A protein surface that mixes charged and nonpolar side chains poses an awkward problem: a binder must cover the greasy parts without stripping water from charges it cannot pair. Here that surface belonged to the prophage DNA packaging protein NU1 from Lactobacillus, and the binder was an antibody Fv. All structures and effects described were computed, not measured.

Target sequence: MNIVLSEEMQQELTDSLLHVVEDYLDSLQFESKEKQPFLGRKKAAEWFGVAPTTLDAWVKAGAPVAIVNGSRLYGKEPITQWLADHQITNDVSGK

Starting Fv: VH: EVKLLESGGGLVKPGGSLKLSCTASGISLRKQWMSWVRQIPEKRLEWVASITNDDQTFYPDSVAGRFTISRDNVRNILYLQMSSLRSEDTALYYCAREFDFDYWGQGTLVTVSS VL: DIVMTQAAFSNPVTLGTSASISCRSTKSVEDDDDDNGLYWYLQKPGQSPQLLIYQLSNLASGVPNRFSSSGSGTDFTLRISRVEAEDVGVYYCAQEYKSRWTFGGGTKLEIK

Computed backbone of the complex, before any changes:
Amino acid sequence: MNIVLSEEMQQELTDSLLHVVEDYLDSLQFESKEKQPFLGRKKAAEWFGVAPTTLDAWVKAGAPVAIVNGSRLYGKEPITQWLADHQITNDVSGK
Amino acid sequence: EVKLLESGGGLVKPGGSLKLSCTASGISLRKQWMSWVRQIPEKRLEWVASITNDDQTFYPDSVAGRFTISRDNVRNILYLQMSSLRSEDTALYYCAREFDFDYWGQGTLVTVSS
Amino acid sequence: DIVMTQAAFSNPVTLGTSASISCRSTKSVEDDDDDNGLYWYLQKPGQSPQLLIYQLSNLASGVPNRFSSSGSGTDFTLRISRVEAEDVGVYYCAQEYKSRWTFGGGTKLEIK
Repeated sequence: MNIVLSEEMQQELTDSLLHVVEDYLDSLQFESKEKQPFLGRKKAAEWFGVAPTTLDAWVKAGAPVAIVNGSRLYGKEPITQWLADHQITNDVSGK
Repeated sequence: EVKLLESGGGLVKPGGSLKLSCTASGISLRKQWMSWVRQIPEKRLEWVASITNDDQTFYPDSVAGRFTISRDNVRNILYLQMSSLRSEDTALYYCAREFDFDYWGQGTLVTVSS
Repeated sequence: DIVMTQAAFSNPVTLGTSASISCRSTKSVEDDDDDNGLYWYLQKPGQSPQLLIYQLSNLASGVPNRFSSSGSGTDFTLRISRVEAEDVGVYYCAQEYKSRWTFGGGTKLEIK
């Protein structure tokens, strides 16, 4: 038995499937961003809790940036380590 | 204070080769992104080479295959090796620091002429 | 592939008034993170270029706040309020996209 869908039903099915795929891809993108070890500039600044211009200043001061196919990617762990290496502490022992 | 000083420019015939140097002081080139940018007198600036902190290199099509950017981190010198030179390569060549070209040298003049 | 277009001359301006310099690109300079890789440089007579504005609207260190930049997509404007004699020179826009750079042809600012 062959089932024939009208053009309107085919379009509705296609639109519904595309919508489901788009929703699924959006959810994966959201989870991936939370777990990504590398982010774009704005997302990295947000992750570190600073303005993007502050992140720019860190890079000018030597903070690491990865380049992949020309795109600039900011590593959570490498930049965190760079920040840790630049700590300035005033040790007031016994206080 | 960061200072960049280009050298090695001069007169060369078409088809010839020339190696430019940029000596840096006040900054270590080891983990810097650096570029070469040229300027034809009375004309526009043109980017010609970049090197990233992990030694990836980028070139525009106008010089790809003819120019090579490199650096010597021990001597703190950036290089531009130019080959198969053409008259349109005549320009003042600057080295500059990426990420936004916030430091520029004074330039070294390359003249390609018969 | 991106071409940056500027007029070669601005309209001459009177000291103390405002000037605007336009820059247009053939394609959007926004990256995947919606950052604009747009830059402005000033080259004063006899000097190397100096950075004025980076990533669309951020003032470089030491640049007075009478300079500002705005725009989106393909159309960008540098504004100079209260033009001073030291502002004379050629203004270049530039774009960066995926580590490749293109400069505009430059706009000469003239004082009446």

Residues were numbered sequentially along each chain. Each round was compared with the parent, the best design up to that point. The first parent had no reliably predicted pose, so its contacts were unknown.

Round 1 made the light-chain replacements D34Y and S99G. Computed binding went down, and the starting design remained the parent. The variant found no dependable pose either, leaving no structural explanation.

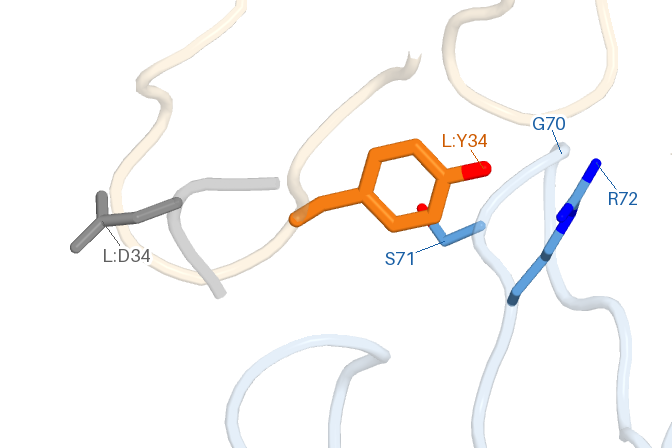
Light-chain D34Y is overlaid near target G70, S71 and R72, with the old side chain gray, the new one orange and the target's residues blue. The close-ups each come from a single predicted structure, whose polar contacts are dashed; only those that persist from model to model count as bonds in the text.

Round 2 combined heavy-chain F58Y and F99P with light-chain D33G. The set lowered computed binding and was discarded. With the pose still unsettled, no cause could be assigned.

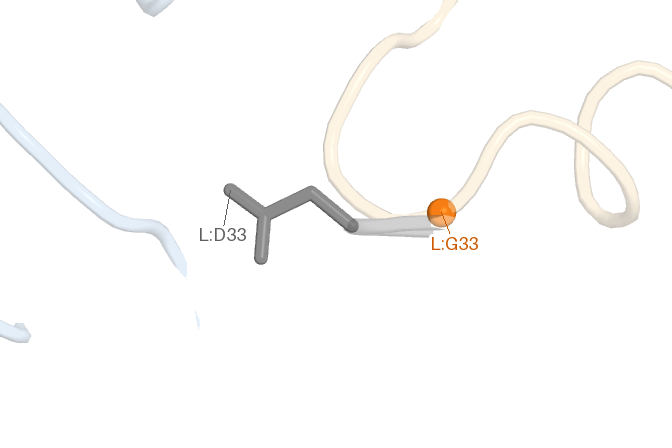
Light-chain D33G is overlaid, with no target residue near enough to draw.

In round 3, heavy-chain E98R reversed a charge in CDR-H3. Computed binding fell, so the glutamate stayed. Again there were no trustworthy contacts to interpret.

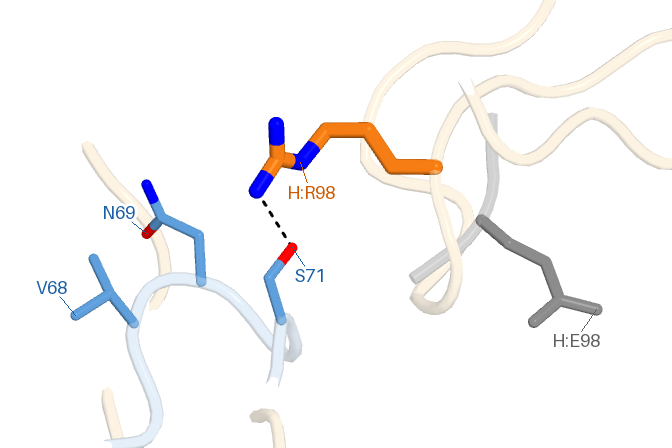
Heavy-chain E98R is overlaid near target V68, N69 and S71.

Round 4 tested heavy-chain W33F, shrinking an aromatic side chain in CDR-H1. Computed binding went up, and the variant became the parent. A pose now emerged, with the phenylalanine against target V65 and I67. The smaller, wholly nonpolar ring probably fitted these aliphatic strand and loop residues better than the indole had.

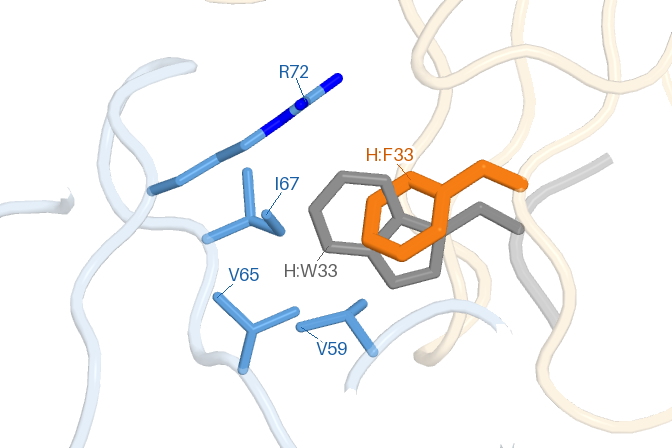
Heavy-chain W33F is shown with target V59, V65, I67 and R72.

Round 5 paired heavy-chain F99W with light-chain S99T. The CDR-H3 phenylalanine had touched target D56, V59 and R72, while the CDR-L3 serine hydrogen-bonded to the backbone of target G70. Computed binding rose, and both replacements were kept. The tryptophan retained the old contacts and reached target K60, V65 and Y74; the threonine still bonded to G70, though without the backbone-to-backbone link. Light-chain D34 also took over from D33 beside target G40 to K42. The broader ring plausibly filled more of the space between helix and strand, but its contribution was not isolated.

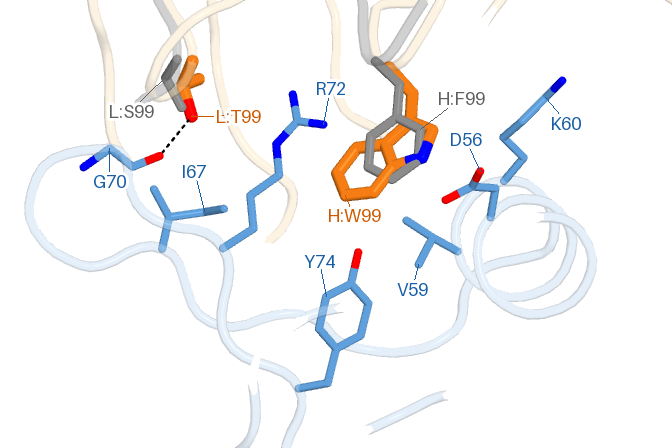
Heavy-chain F99W and light-chain S99T are shown with target D56, V59, K60, G70, R72 and Y74.

Round 6 introduced heavy-chain R97Y with light-chain Q55W and E96D. The arginine had lain along target K60 and bonded to its backbone, the glutamine had touched target R41, and the glutamate had formed a salt bridge with target R72. Computed binding dropped sharply, and the parent stood. In a shifted pose, the tyrosine made no lasting contact and the shorter aspartate hardly reached R72. The tryptophan added target D56 and R72 to its contacts, apparently too little to offset these losses and those of hydrogen bonds from heavy-chain Q32 and N53.

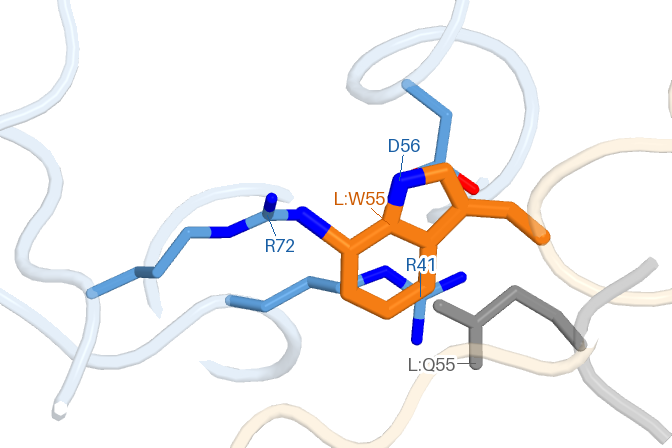
Light-chain Q55W is shown with target R41, D56 and R72.

In round 7, heavy-chain W99F accompanied light-chain D34Y. The tryptophan had spanned the patch around target V59, and the aspartate had bonded to the backbone of target R41 and K42. Computed binding went far down, and the pair was rejected. The phenylalanine no longer reached target K60, V65 or Y74, while the tyrosine touched target S71 instead. Either the reduced coverage or the missing backbone bonds could have been responsible.

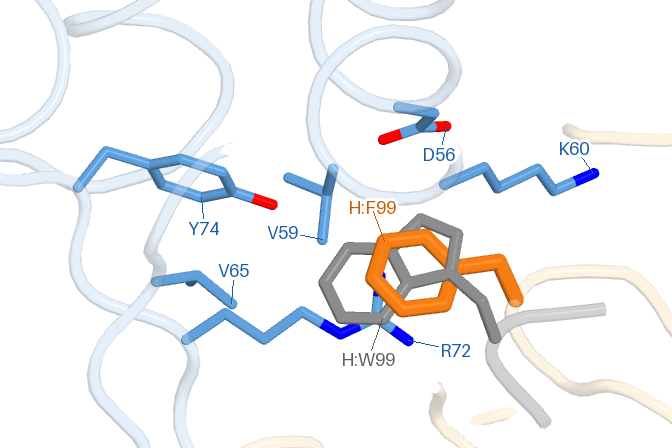
Heavy-chain W99F is shown with target D56, V59, K60, V65, R72 and Y74.

Round 8 neutralized aspartates through heavy-chain D100N and D102T and light-chain D34N. The heavy-chain pair had formed salt bridges with target K60, and light-chain D34 had rested against target G40 and R41. A large fall in computed binding left the parent in place. No reliable pose remained, perhaps because neutral side chains could not balance this basic surface.

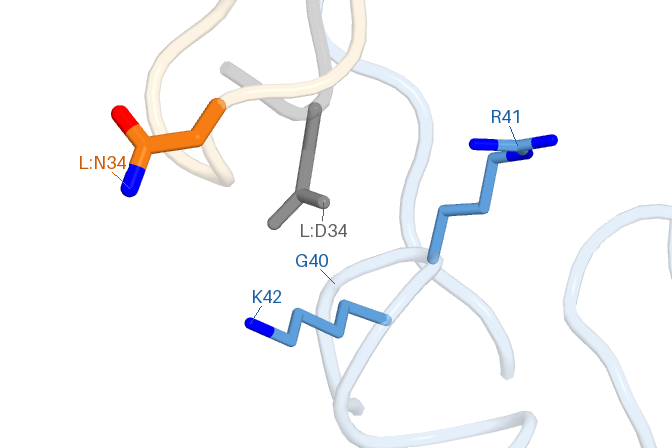
Light-chain D34N is overlaid near target G40, R41 and K42.

Round 9 made only heavy-chain E98G, removing a side chain that had formed a salt bridge with target R72. Computed binding went down steeply, and the glutamate was retained. Glycine made no stable contact, and heavy-chain Q32 and R97 lost their hold on target K60. The charge pair probably mattered, although glycine may also have loosened CDR-H3. The earlier result with arginine here was consistent with a preference for acid.

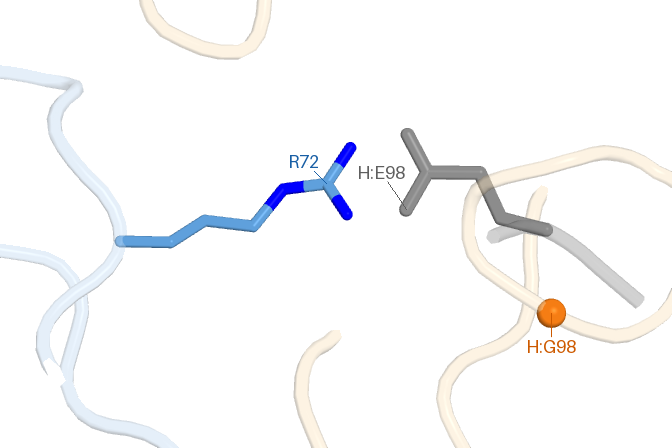
Heavy-chain E98G is shown with target R72.

Round 10 brought together heavy-chain T52Y and light-chain D34L and E96L. The threonine had touched target I67, the aspartate the backbone of target R41 and K42, and the glutamate the charge of target R72. The variant was set aside after computed binding fell heavily. Its pose was uncertain. Leucine could supply neither polar interaction, and tyrosine may have crowded I67.

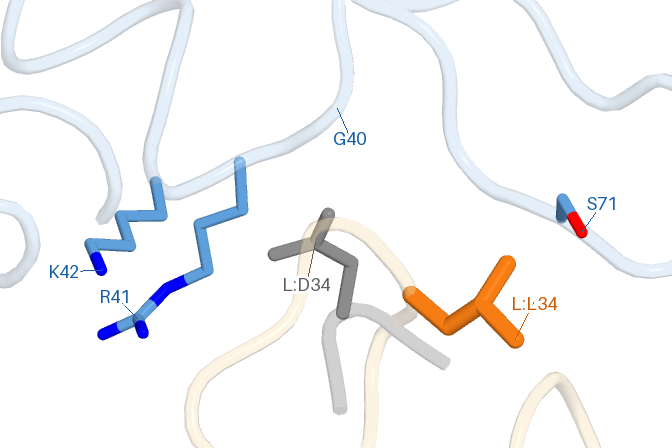
Light-chain D34L is shown with target G40, R41, K42 and S71.

Round 11 tried heavy-chain F33Y, W99M and D100E. The aromatic residues had shared target V59 and V65, and the aspartate had paired with target K60. Computed binding was much lower, so the parent was unchanged. No convincing pose was found. A hydroxyl beside nonpolar residues, the loss of a broad ring or a longer acid could each have disturbed the fit.

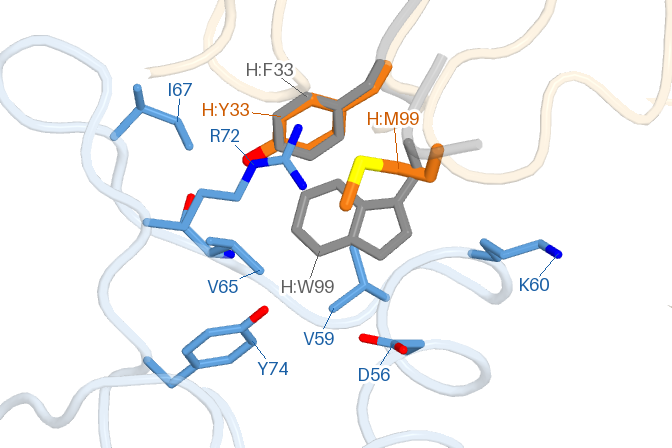
Heavy-chain W99M and F33Y are overlaid near target V59, K60, V65, I67, R72 and Y74.

Round 12 joined heavy-chain D102N to light-chain Y54F. The aspartate had bridged to target K60, and the framework tyrosine had leaned on target T53. Down went computed binding, by a wide margin, and neither replacement was kept. The asparagine only grazed K60, and the phenylalanine only grazed target D56. Heavy-chain E98 paired with K60, but Q32 and R97 of that chain lost contact with it. Disruption around this lysine was a likely cause, though the tyrosine's share was unknown.

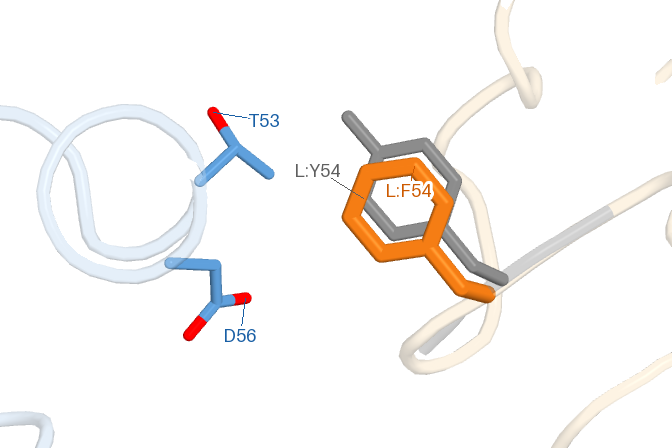
Light-chain Y54F is shown with target T53 and D56.

Round 13 tested light-chain D35P and E96L. The aspartate had hydrogen-bonded to target S71 and the backbone of R72, whose side chain paired with the glutamate. Computed binding declined greatly, and the parent carried on. The pose became unreliable, possibly because R72 lost polar partners or because proline constrained CDR-L1.

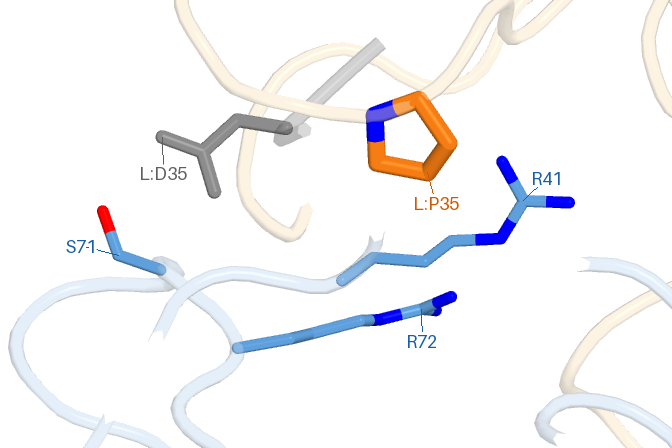
Light-chain D35P is overlaid near target R41, S71 and R72.

Round 14 combined heavy-chain T52V with light-chain D33F and Y54I. The threonine had touched target I67 and the tyrosine target T53, while the aspartate had no persistent contact. Computed binding went up substantially, making this the new parent. The phenylalanine settled on target L39, G40 and L73, the valine stayed on I67, and the isoleucine merely brushed the target. Heavy-chain W99 gained a backbone hydrogen bond to target R72, and light-chain D35 bonded to the backbone of target R41. Covering a further nonpolar patch with a previously idle position was a plausible source of the gain, but no replacement was tested alone.

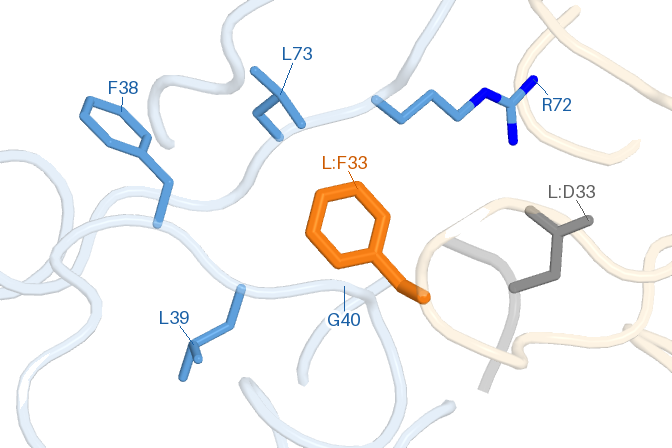
Light-chain D33F is overlaid near target F38, L39, G40, R72 and L73.

Round 15 removed side chains with heavy-chain W99G and light-chain K98G. The tryptophan had covered the central patch and hydrogen-bonded to target D56, and the lysine had touched target G70. There was a steep drop in computed binding, and the variant was abandoned. Both glycines scarcely met the target, and light-chain E96 lost its salt bridge with target R72. Removing the indole probably left a gap that unsettled its neighbours.

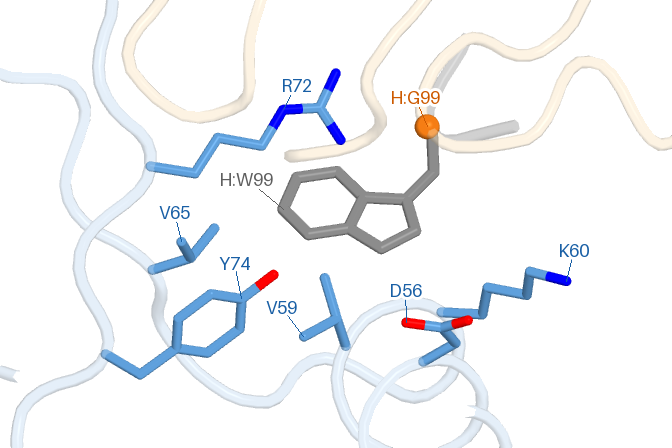
Heavy-chain W99G is shown with target D56, V59, K60, V65, R72 and Y74.

Round 16 made heavy-chain N53S and R97Q with light-chain Y39W. The asparagine had bonded to the backbone of target V65, the arginine had lain against target K60, and the tyrosine had just reached target R72. Computed binding fell a long way, and the parent was retained. The serine hardly touched V65, the other new residues made no steady contact, and heavy-chain W99 lost its contact with V65 and its backbone bond to R72. The shorter heavy-chain residues may have lacked the necessary reach.

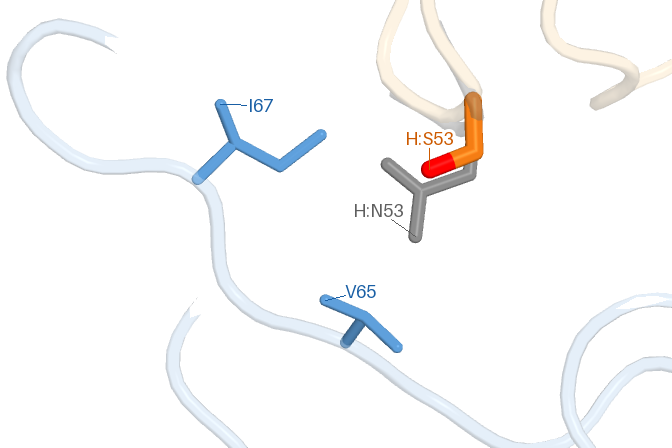
Heavy-chain N53S is shown with target V65 and I67.

The round 14 design was the best overall, with a confidently modelled interface and computed binding far above the start. It carried heavy-chain W33F, T52V and F99W, and light-chain D33F, Y54I and S99T.

Final Fv: VH: EVKLLESGGGLVKPGGSLKLSCTASGISLRKQFMSWVRQIPEKRLEWVASIVNDDQTFYPDSVAGRFTISRDNVRNILYLQMSSLRSEDTALYYCAREWDFDYWGQGTLVTVSS VL: DIVMTQAAFSNPVTLGTSASISCRSTKSVEDDFDDNGLYWYLQKPGQSPQLLIIQLSNLASGVPNRFSSSGSGTDFTLRISRVEAEDVGVYYCAQEYKTRWTFGGGTKLEIK

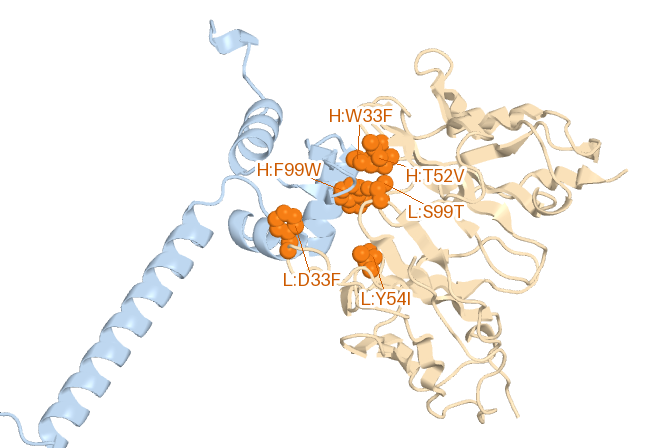
The final complex shows the target in pale blue and the binder in pale orange, with side chains that differ from the start as orange spheres.

The predictions favored nonpolar cover flanked by acids. Heavy-chain W99 supplied a broad ring between target V59, R72 and Y74; heavy-chain F33 and V52 covered target I67; and light-chain F33 covered target L39 and L73. Target R72 took glutamates at heavy-chain 98 and light-chain 96, while target K60 took aspartates at heavy-chain 100 and 102. Heavy-chain N53 and light-chain D35 and T99 provided polar partners for the target's backbone.

The changes to avoid, by these predictions, were shrinking heavy-chain W99, neutralizing the acids paired with K60 and R72, and replacing heavy-chain R97, despite its like charge beside K60. Only heavy-chain 33 and 98 were varied singly, so the preferences for phenylalanine and glutamate there had the most direct support.